Designing a minibinder for chicken extracellular fatty acid-binding protein

How can a small protein cover a site where oily and aromatic side chains lie beside arginines, lysines and acids? Burying nonpolar surface is generally favorable, but burying a charge without a partner is costly. Chicken extracellular fatty acid-binding protein poses this problem for an 81-residue minibinder.

Target sequence: AATVPDRSEVAGKWYIVALASNTDFFLREKGKMKMVMARISFLGEDELEVSYAAPSPKGCRKWETTFKKTSDDGELYYSEEAEKTVEVLDTDYKSYAVIFATRVKDGRTLHMMRLYSRSREVSPTAMAIFRKLARERNYTDEMVAVLPSQEECSVDEV

Starting binder: MDKEIEKAMNEAFDKGKATAILPGKGRLDLVLGYSAVEAKFYDLDGNFRDEVYIATFPFAEFMFDEIVKEVIEFVEEALAR

A model of the two together, with the target as the first chain:
């Protein structure tokens, strides 16, 4: 297909610059939350690893997770495991991506939207897209947090 | 004790803090914020034994099982002393 995105276009550094959630934890803490750096690396043909880093009182906290492409969904969506999924709602691959994440545990579904940006200064256009998609998913404006930048933590390169 | 810790972690996410009573082992106090879980362990006599800070992210709720595992490991190490 002539316009199928090259997966290499999503690799590399991203910032998580906005979130949408309705949980008590999120609503209580959102005013204190800060931007998180992420790095996407491919582990093979249909696996990717996302490494996260953020400052903490004791230095940089790092966390890694792996996503595997699911055979049961639109071919372009990633699922980490049966209990966790990610869905790309919109992206231009080069500057932003809007992600819908779920986790199912004990019959309960936790969900969240995330805005990924290549730049710490997110474009007003990307933010508007994020807010529109969030409203379509029944997140109210109060359930959205724009995350201020903070000192960049180093995730080990590559 | 895993069930008690898991229940307390759910409460801490909901309310910001929680206490787990660990039968035959002691008490675990949890304080949760956007960037860390603080866990303090006290023995059956009520004496402070150890504490840990487990750094987290704004999406800590998606790391729940990993965080619970780290808290369980902390308690196991404190008990082994």

All structures and changes in binding here are computed, and none has been checked by experiment. Each step is compared with the best design so far, and its replacements carry forward only where stated. Residues belong to the binder unless marked as the target's.

Step 1. What does Tyr34→Lys + Glu66→His do, given that the loop tyrosine lies against target Glu29, Lys32 and Met33, and the helix 2 glutamate pairs with target Lys84?

Result: Predicted affinity falls sharply. The binder shifts, with Lys34 meeting target Arg28 and His66 meeting target Trp63. Losing the aromatic packing, the salt bridge or both probably explains it.

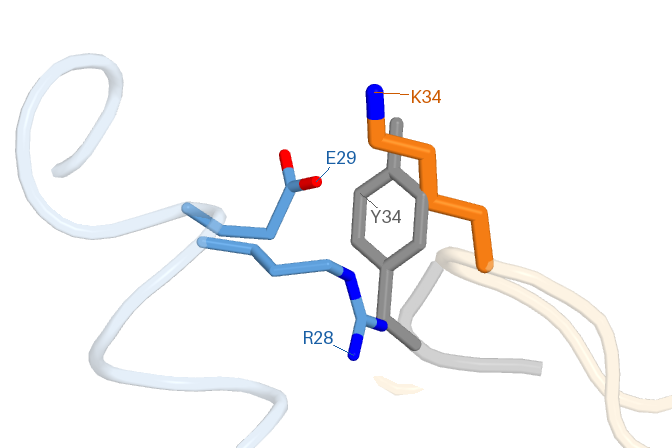
Tyr34→Lys near target Arg28 and Glu29, with the old binder overlaid on the new pose (old side chain gray, new orange, target blue). Each close-up shows one of several predicted models, with close polar atoms joined by dashes; the text goes by what most predictions agree on, which may be fewer bonds.

Step 2. Phe13 in helix 1 rests on target Phe25, and Glu70 in helix 2 pairs with target Arg61. What follows from Phe13→Tyr + Glu70→Trp?

Result: A large predicted loss. Tyr13 keeps the old contacts, while Trp70 lies against target Arg61 and Trp63 in a shifted pose. The missing charge pair may contribute.

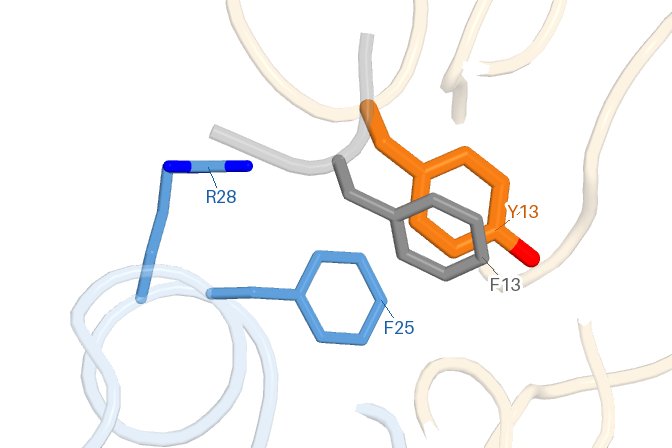
Phe13→Tyr beside target Phe25 and Arg28.

Step 3. How does Phe13→Val + Met63→Tyr fare, changing the ring on target Phe25 and a helix 2 methionine on target Trp63?

Result: It is predicted to bind much worse. Val13 still touches target Phe25, and Tyr63 adds target Tyr52, Lys84 and a hydrogen bond to Thr65. Valine may cover too little surface, but neither replacement is isolated.

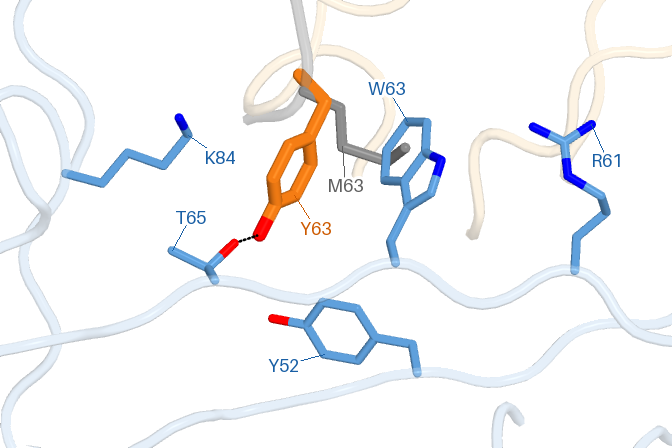
Met63→Tyr among target Tyr52, Trp63, Thr65 and Lys84.

Step 4. What about Lys15→Asp + Met63→Trp, where the helix 1 lysine only grazes target Arg28 and the methionine meets target Trp63?

Result: Predicted affinity is about unchanged. Asp15 stays peripheral, while the new tryptophan spans target Trp63, Glu64, Thr65 and Lys84. Phe57 loses some packing, so gains and losses may cancel.

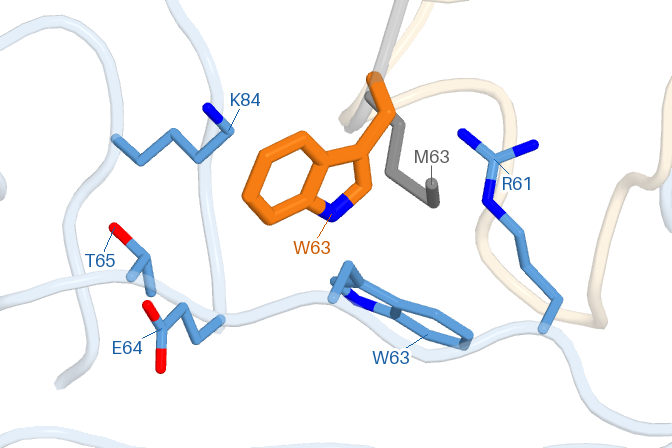
Met63→Trp against target Trp63, Glu64, Thr65 and Lys84.

Step 5. Glu6 in helix 1 pairs with target Lys105, and loop residue Gly16 hardly reaches target Arg28. What comes of Glu6→Gln + Gly16→Tyr?

Result: The pair is expected to reduce affinity greatly. Tyr16 hydrogen-bonds to target Arg28, but Phe13 and Asp14 lose their bonds to that arginine, and Gln6 cannot form a salt bridge. Either disruption could matter.

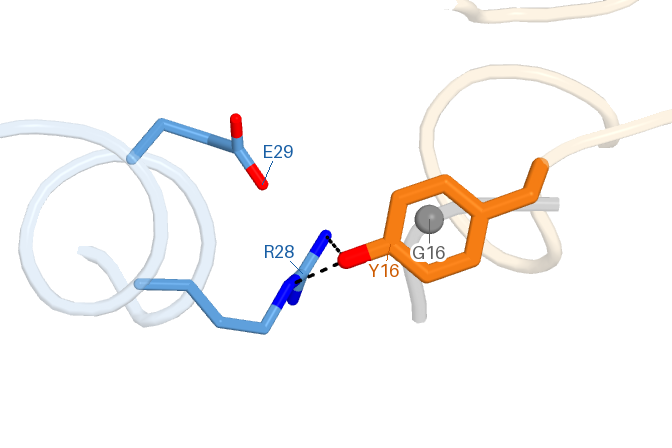
Gly16→Tyr near target Arg28 and Glu29.

Step 6. What happens with Gly33→Arg + Ala55→Tyr, when the loop glycine skims target Phe25 and Glu29, and the strand 4 alanine sits against target Arg61?

Result: Predicted affinity drops steeply. Arg33 finds little to hold, while Tyr55 reaches target Ser56, Pro57 and Lys58. Helix 1 loses contacts with target Phe25 and Arg28, suggesting that the added bulk disturbs the fit.

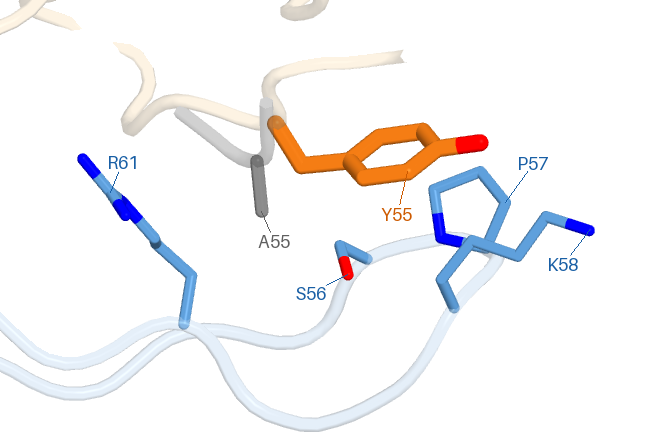
Ala55→Tyr beside target Ser56, Pro57, Lys58 and Arg61.

Step 7. Phe13 leans on target Phe25, and loop residue Pro58 on target Met33 and Val36. How does Phe13→Leu + Pro58→Val compare?

Result: The predicted loss is large. Both positions keep their partners, and Val58 adds target Leu19, so their contacts offer no explanation. Aromatic shape or proline's rigidity may matter.

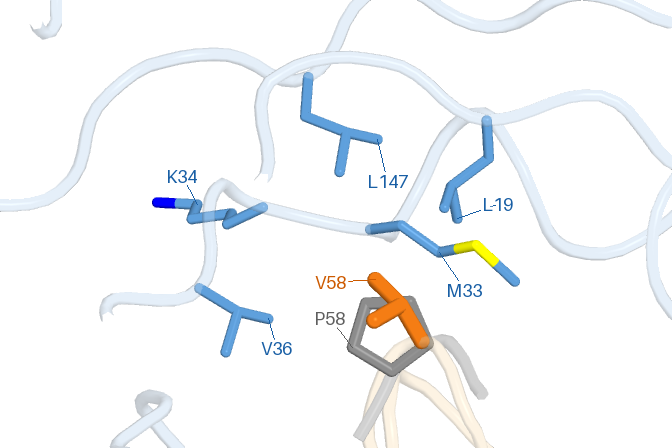
Pro58→Val near target Leu19, Met33 and Val36.

Step 8. Loop residue Phe57 covers a patch including target Val36, Tyr52 and Trp63, while Phe62 in helix 2 lies across target Ala101 to Arg103 and Leu110 to Met112. What does Phe57→Pro + Phe62→Trp do?

Result: Predicted binding stays about level. Pro57 touches only target Trp63, while Trp62 keeps the old partners and adds a hydrogen bond to the backbone of target Thr102. The two effects could be small or opposed.

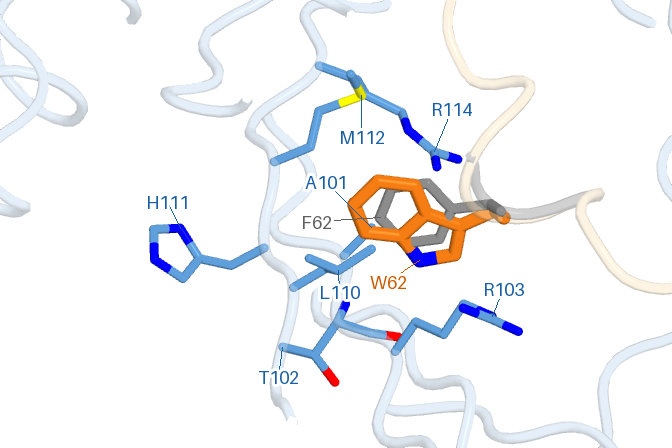
Phe62→Trp among target Thr102, Arg103, Leu110 and Met112.

Step 9. What does Lys15→Asp do alone, at its glancing contact with target Arg28?

Result: The design is predicted to bind worse. Asp15 gains no firm partner, and Tyr34 loses contact with target Glu29 and Met33. This suggests that Met63→Trp offset a cost in step 4.

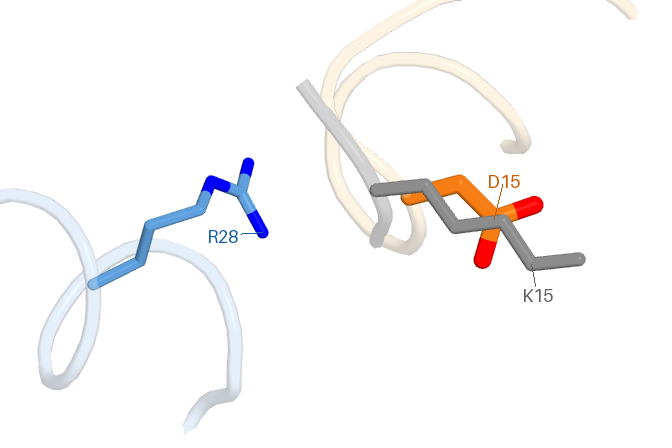
Lys15→Asp near target Arg28.

Step 10. Gly16 has no side chain and scarcely meets target Arg28. What is the effect of Gly16→Lys?

Result: A slight predicted gain, and the replacement is kept. Lys16 lies along target Arg28 and forms a salt bridge with target Glu29. Repulsion from the arginine may limit the benefit.

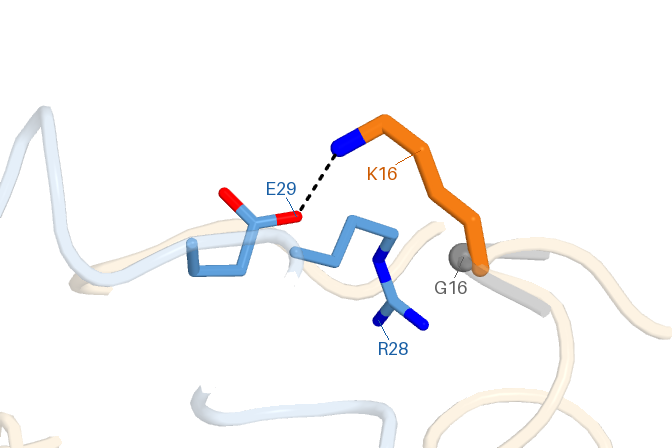
Gly16→Lys beside target Arg28 and Glu29.

Step 11. Val52 in strand 4 has no steady partner, whereas Phe57 covers the broad patch around target Tyr52 and Trp63. How does Val52→Thr + Phe57→Pro fare?

Result: Predicted affinity rises, and both replacements carry forward. Thr52 hydrogen-bonds to target Lys58, while Pro57 and Ala55 touch target Trp63. The new hydroxyl, a stiffer loop or both may be responsible.

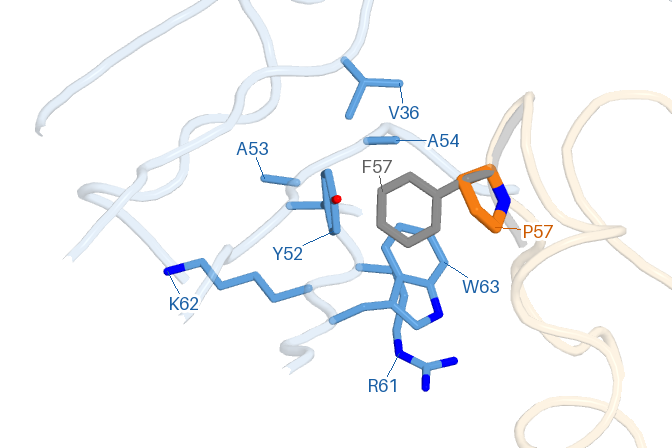
Phe57→Pro near target Val36, Tyr52, Arg61 and Trp63.

Step 12. Ala55 now nestles against target Arg61 and Trp63. What follows from Ala55→Asp?

Result: It is expected to reduce affinity. Asp55 hydrogen-bonds to target Ser56 and touches target Lys58 and Arg61, but forms no salt bridge and leaves the tryptophan. Partly burying an unpaired charge is a plausible cost.

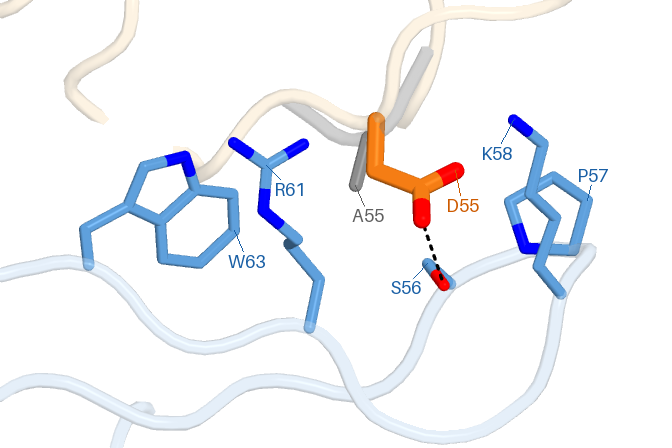
Ala55→Asp among target Ser56, Lys58, Arg61 and Trp63.

Step 13. Tyr34 lies against target Glu29, Lys32 and Met33, while Glu61 in helix 2 hydrogen-bonds to target Thr23 and touches target Phe25. What about Tyr34→Lys + Glu61→Ser?

Result: This variant is predicted to bind far worse. Both new residues make only faint contact, probably leaving the target's surface poorly covered. As in step 1, the share due to Lys34 cannot be separated.

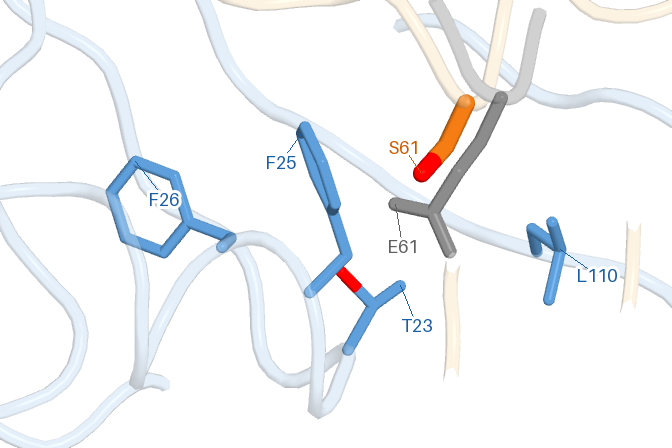
Glu61→Ser near target Thr23, Phe25 and Leu110.

Step 14. What comes of Pro58→Phe + Asp65→Glu, where the proline meets target Met33 and Val36, and the helix 2 aspartate pairs with target Lys105?

Result: A large predicted loss. Phe58 reaches further, but Phe59 loses target Ile16 and Val36, suggesting that the rings compete for space. Glu65 pairs with target Arg103 and Lys105, yet also approaches the like charge of target Glu83.

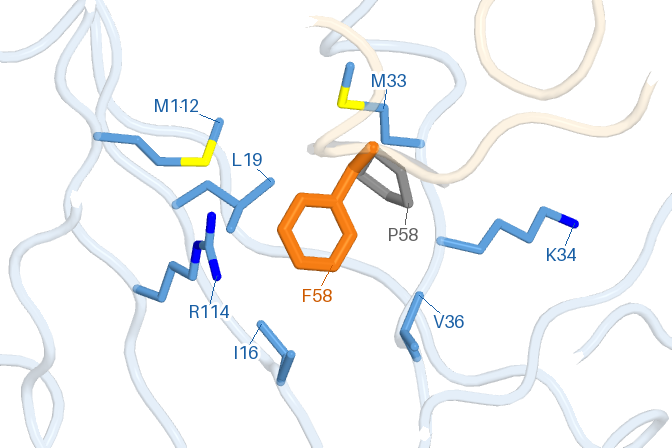
Pro58→Phe among target Ile16, Leu19, Val36 and Met112.

Step 15. With Pro57 already in place, what does Phe62→Trp do where the phenylalanine lies on the strands bearing target Ala101 and Met112?

Result: Predicted affinity falls greatly. Trp62 keeps that packing, but the binder shifts and helix 1 loses backbone hydrogen bonds to target Arg28. The larger ring may fit poorly. Pro57 may have masked this cost in step 8, although the surrounding sequence differed.

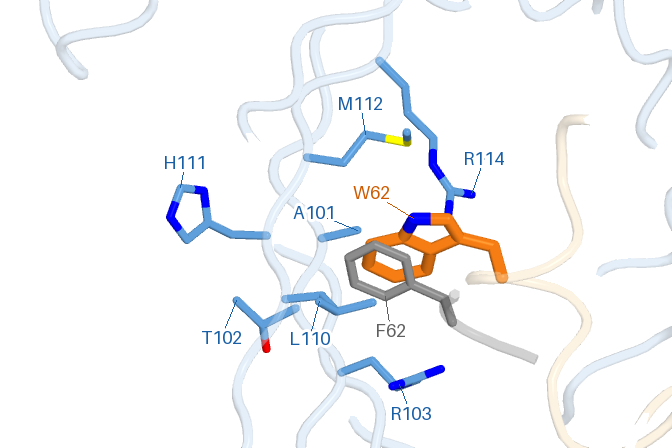
Phe62→Trp beside target Ala101, Arg103, Leu110 and Met112.

Step 16. Glu61 hydrogen-bonds to target Thr23 and rests against target Phe25. How does Glu61→Trp compare?

Result: Little change in affinity is predicted. Trp61 lies against target Thr23 and Leu110, so nonpolar contact may make up for the lost hydrogen bond. The glutamate stays.

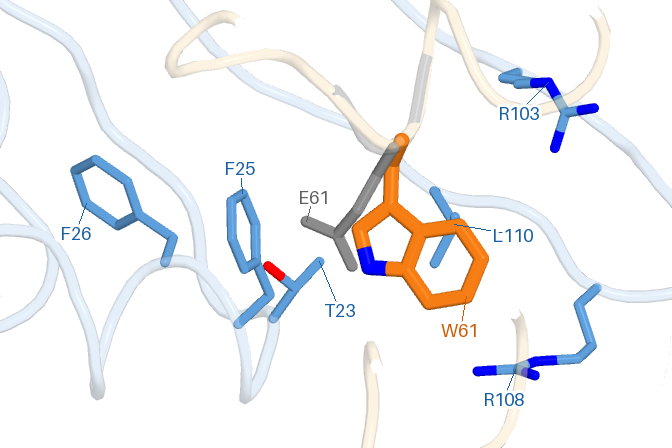
Glu61→Trp near target Thr23, Phe25, Arg103 and Leu110.

Step 17. Asp2 in helix 1 has no lasting target contact, and Leu32 in strand 2 touches target Phe25. What does Asp2→Lys + Leu32→Met do?

Result: The pair is expected to enhance affinity and is kept. Met32 touches the same ring and Lys2 remains free, so contacts do not explain the gain. Flexible methionine may fit more closely, or the charge change may help indirectly.

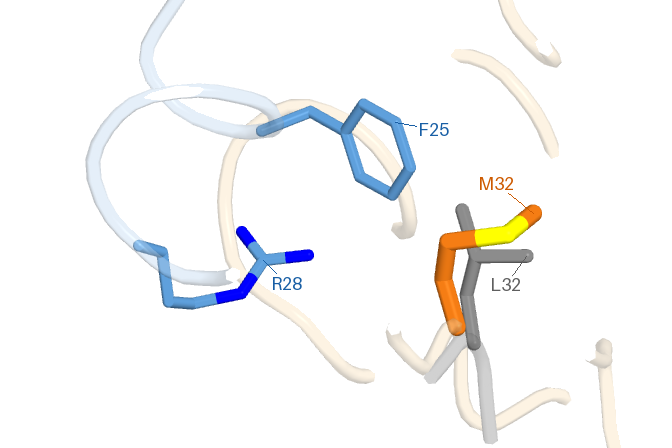
Leu32→Met beside target Phe25 and Arg28.

The best design overall carries Asp2→Lys + Gly16→Lys + Leu32→Met + Val52→Thr + Phe57→Pro. It is predicted to bind far better than the start, and its interface is modelled with confidence.

Final binder: MKKEIEKAMNEAFDKKKATAILPGKGRLDLVMGYSAVEAKFYDLDGNFRDETYIATPPFAEFMFDEIVKEVIEFVEEALAR

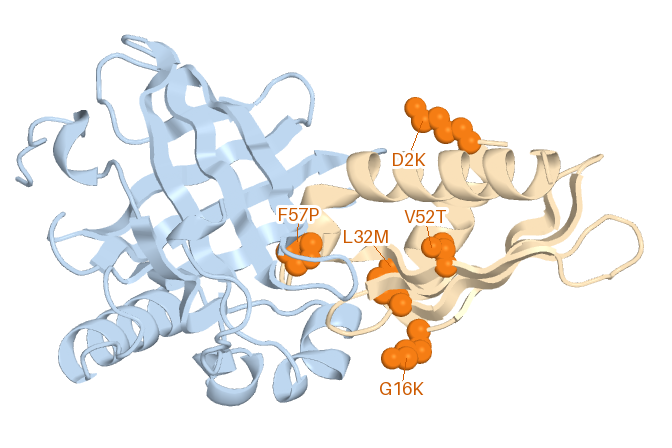
The final complex, with the target pale blue, the binder pale orange and the side chains that differ from the start as orange spheres.

What does this target want from a binder? The predictions favor a nonpolar center of carefully sized residues: prolines at 57 and 58, Phe59 against target Ile16, Val36 and Tyr52, and phenylalanine rather than tryptophan at 62. Phe13 and Met32 cover target Phe25, Tyr34 lies against target Lys32 and Met33, and small Ala55 sits by target Arg61. Positions 61 and 63 appear to tolerate tryptophan.

Around this center, they favor polar groups with partners: Glu6 and Asp65 with target Lys105, Glu66 with target Lys84, Glu70 with target Arg61, Lys16 with target Glu29, and Thr52 with target Lys58. Many of these preferences rest on paired replacements or modelled contacts alone and remain tentative. The predictions argue against aspartate at 15 or 55, against giving up salt bridges, and against bulk that gains contacts by displacing those of its neighbors.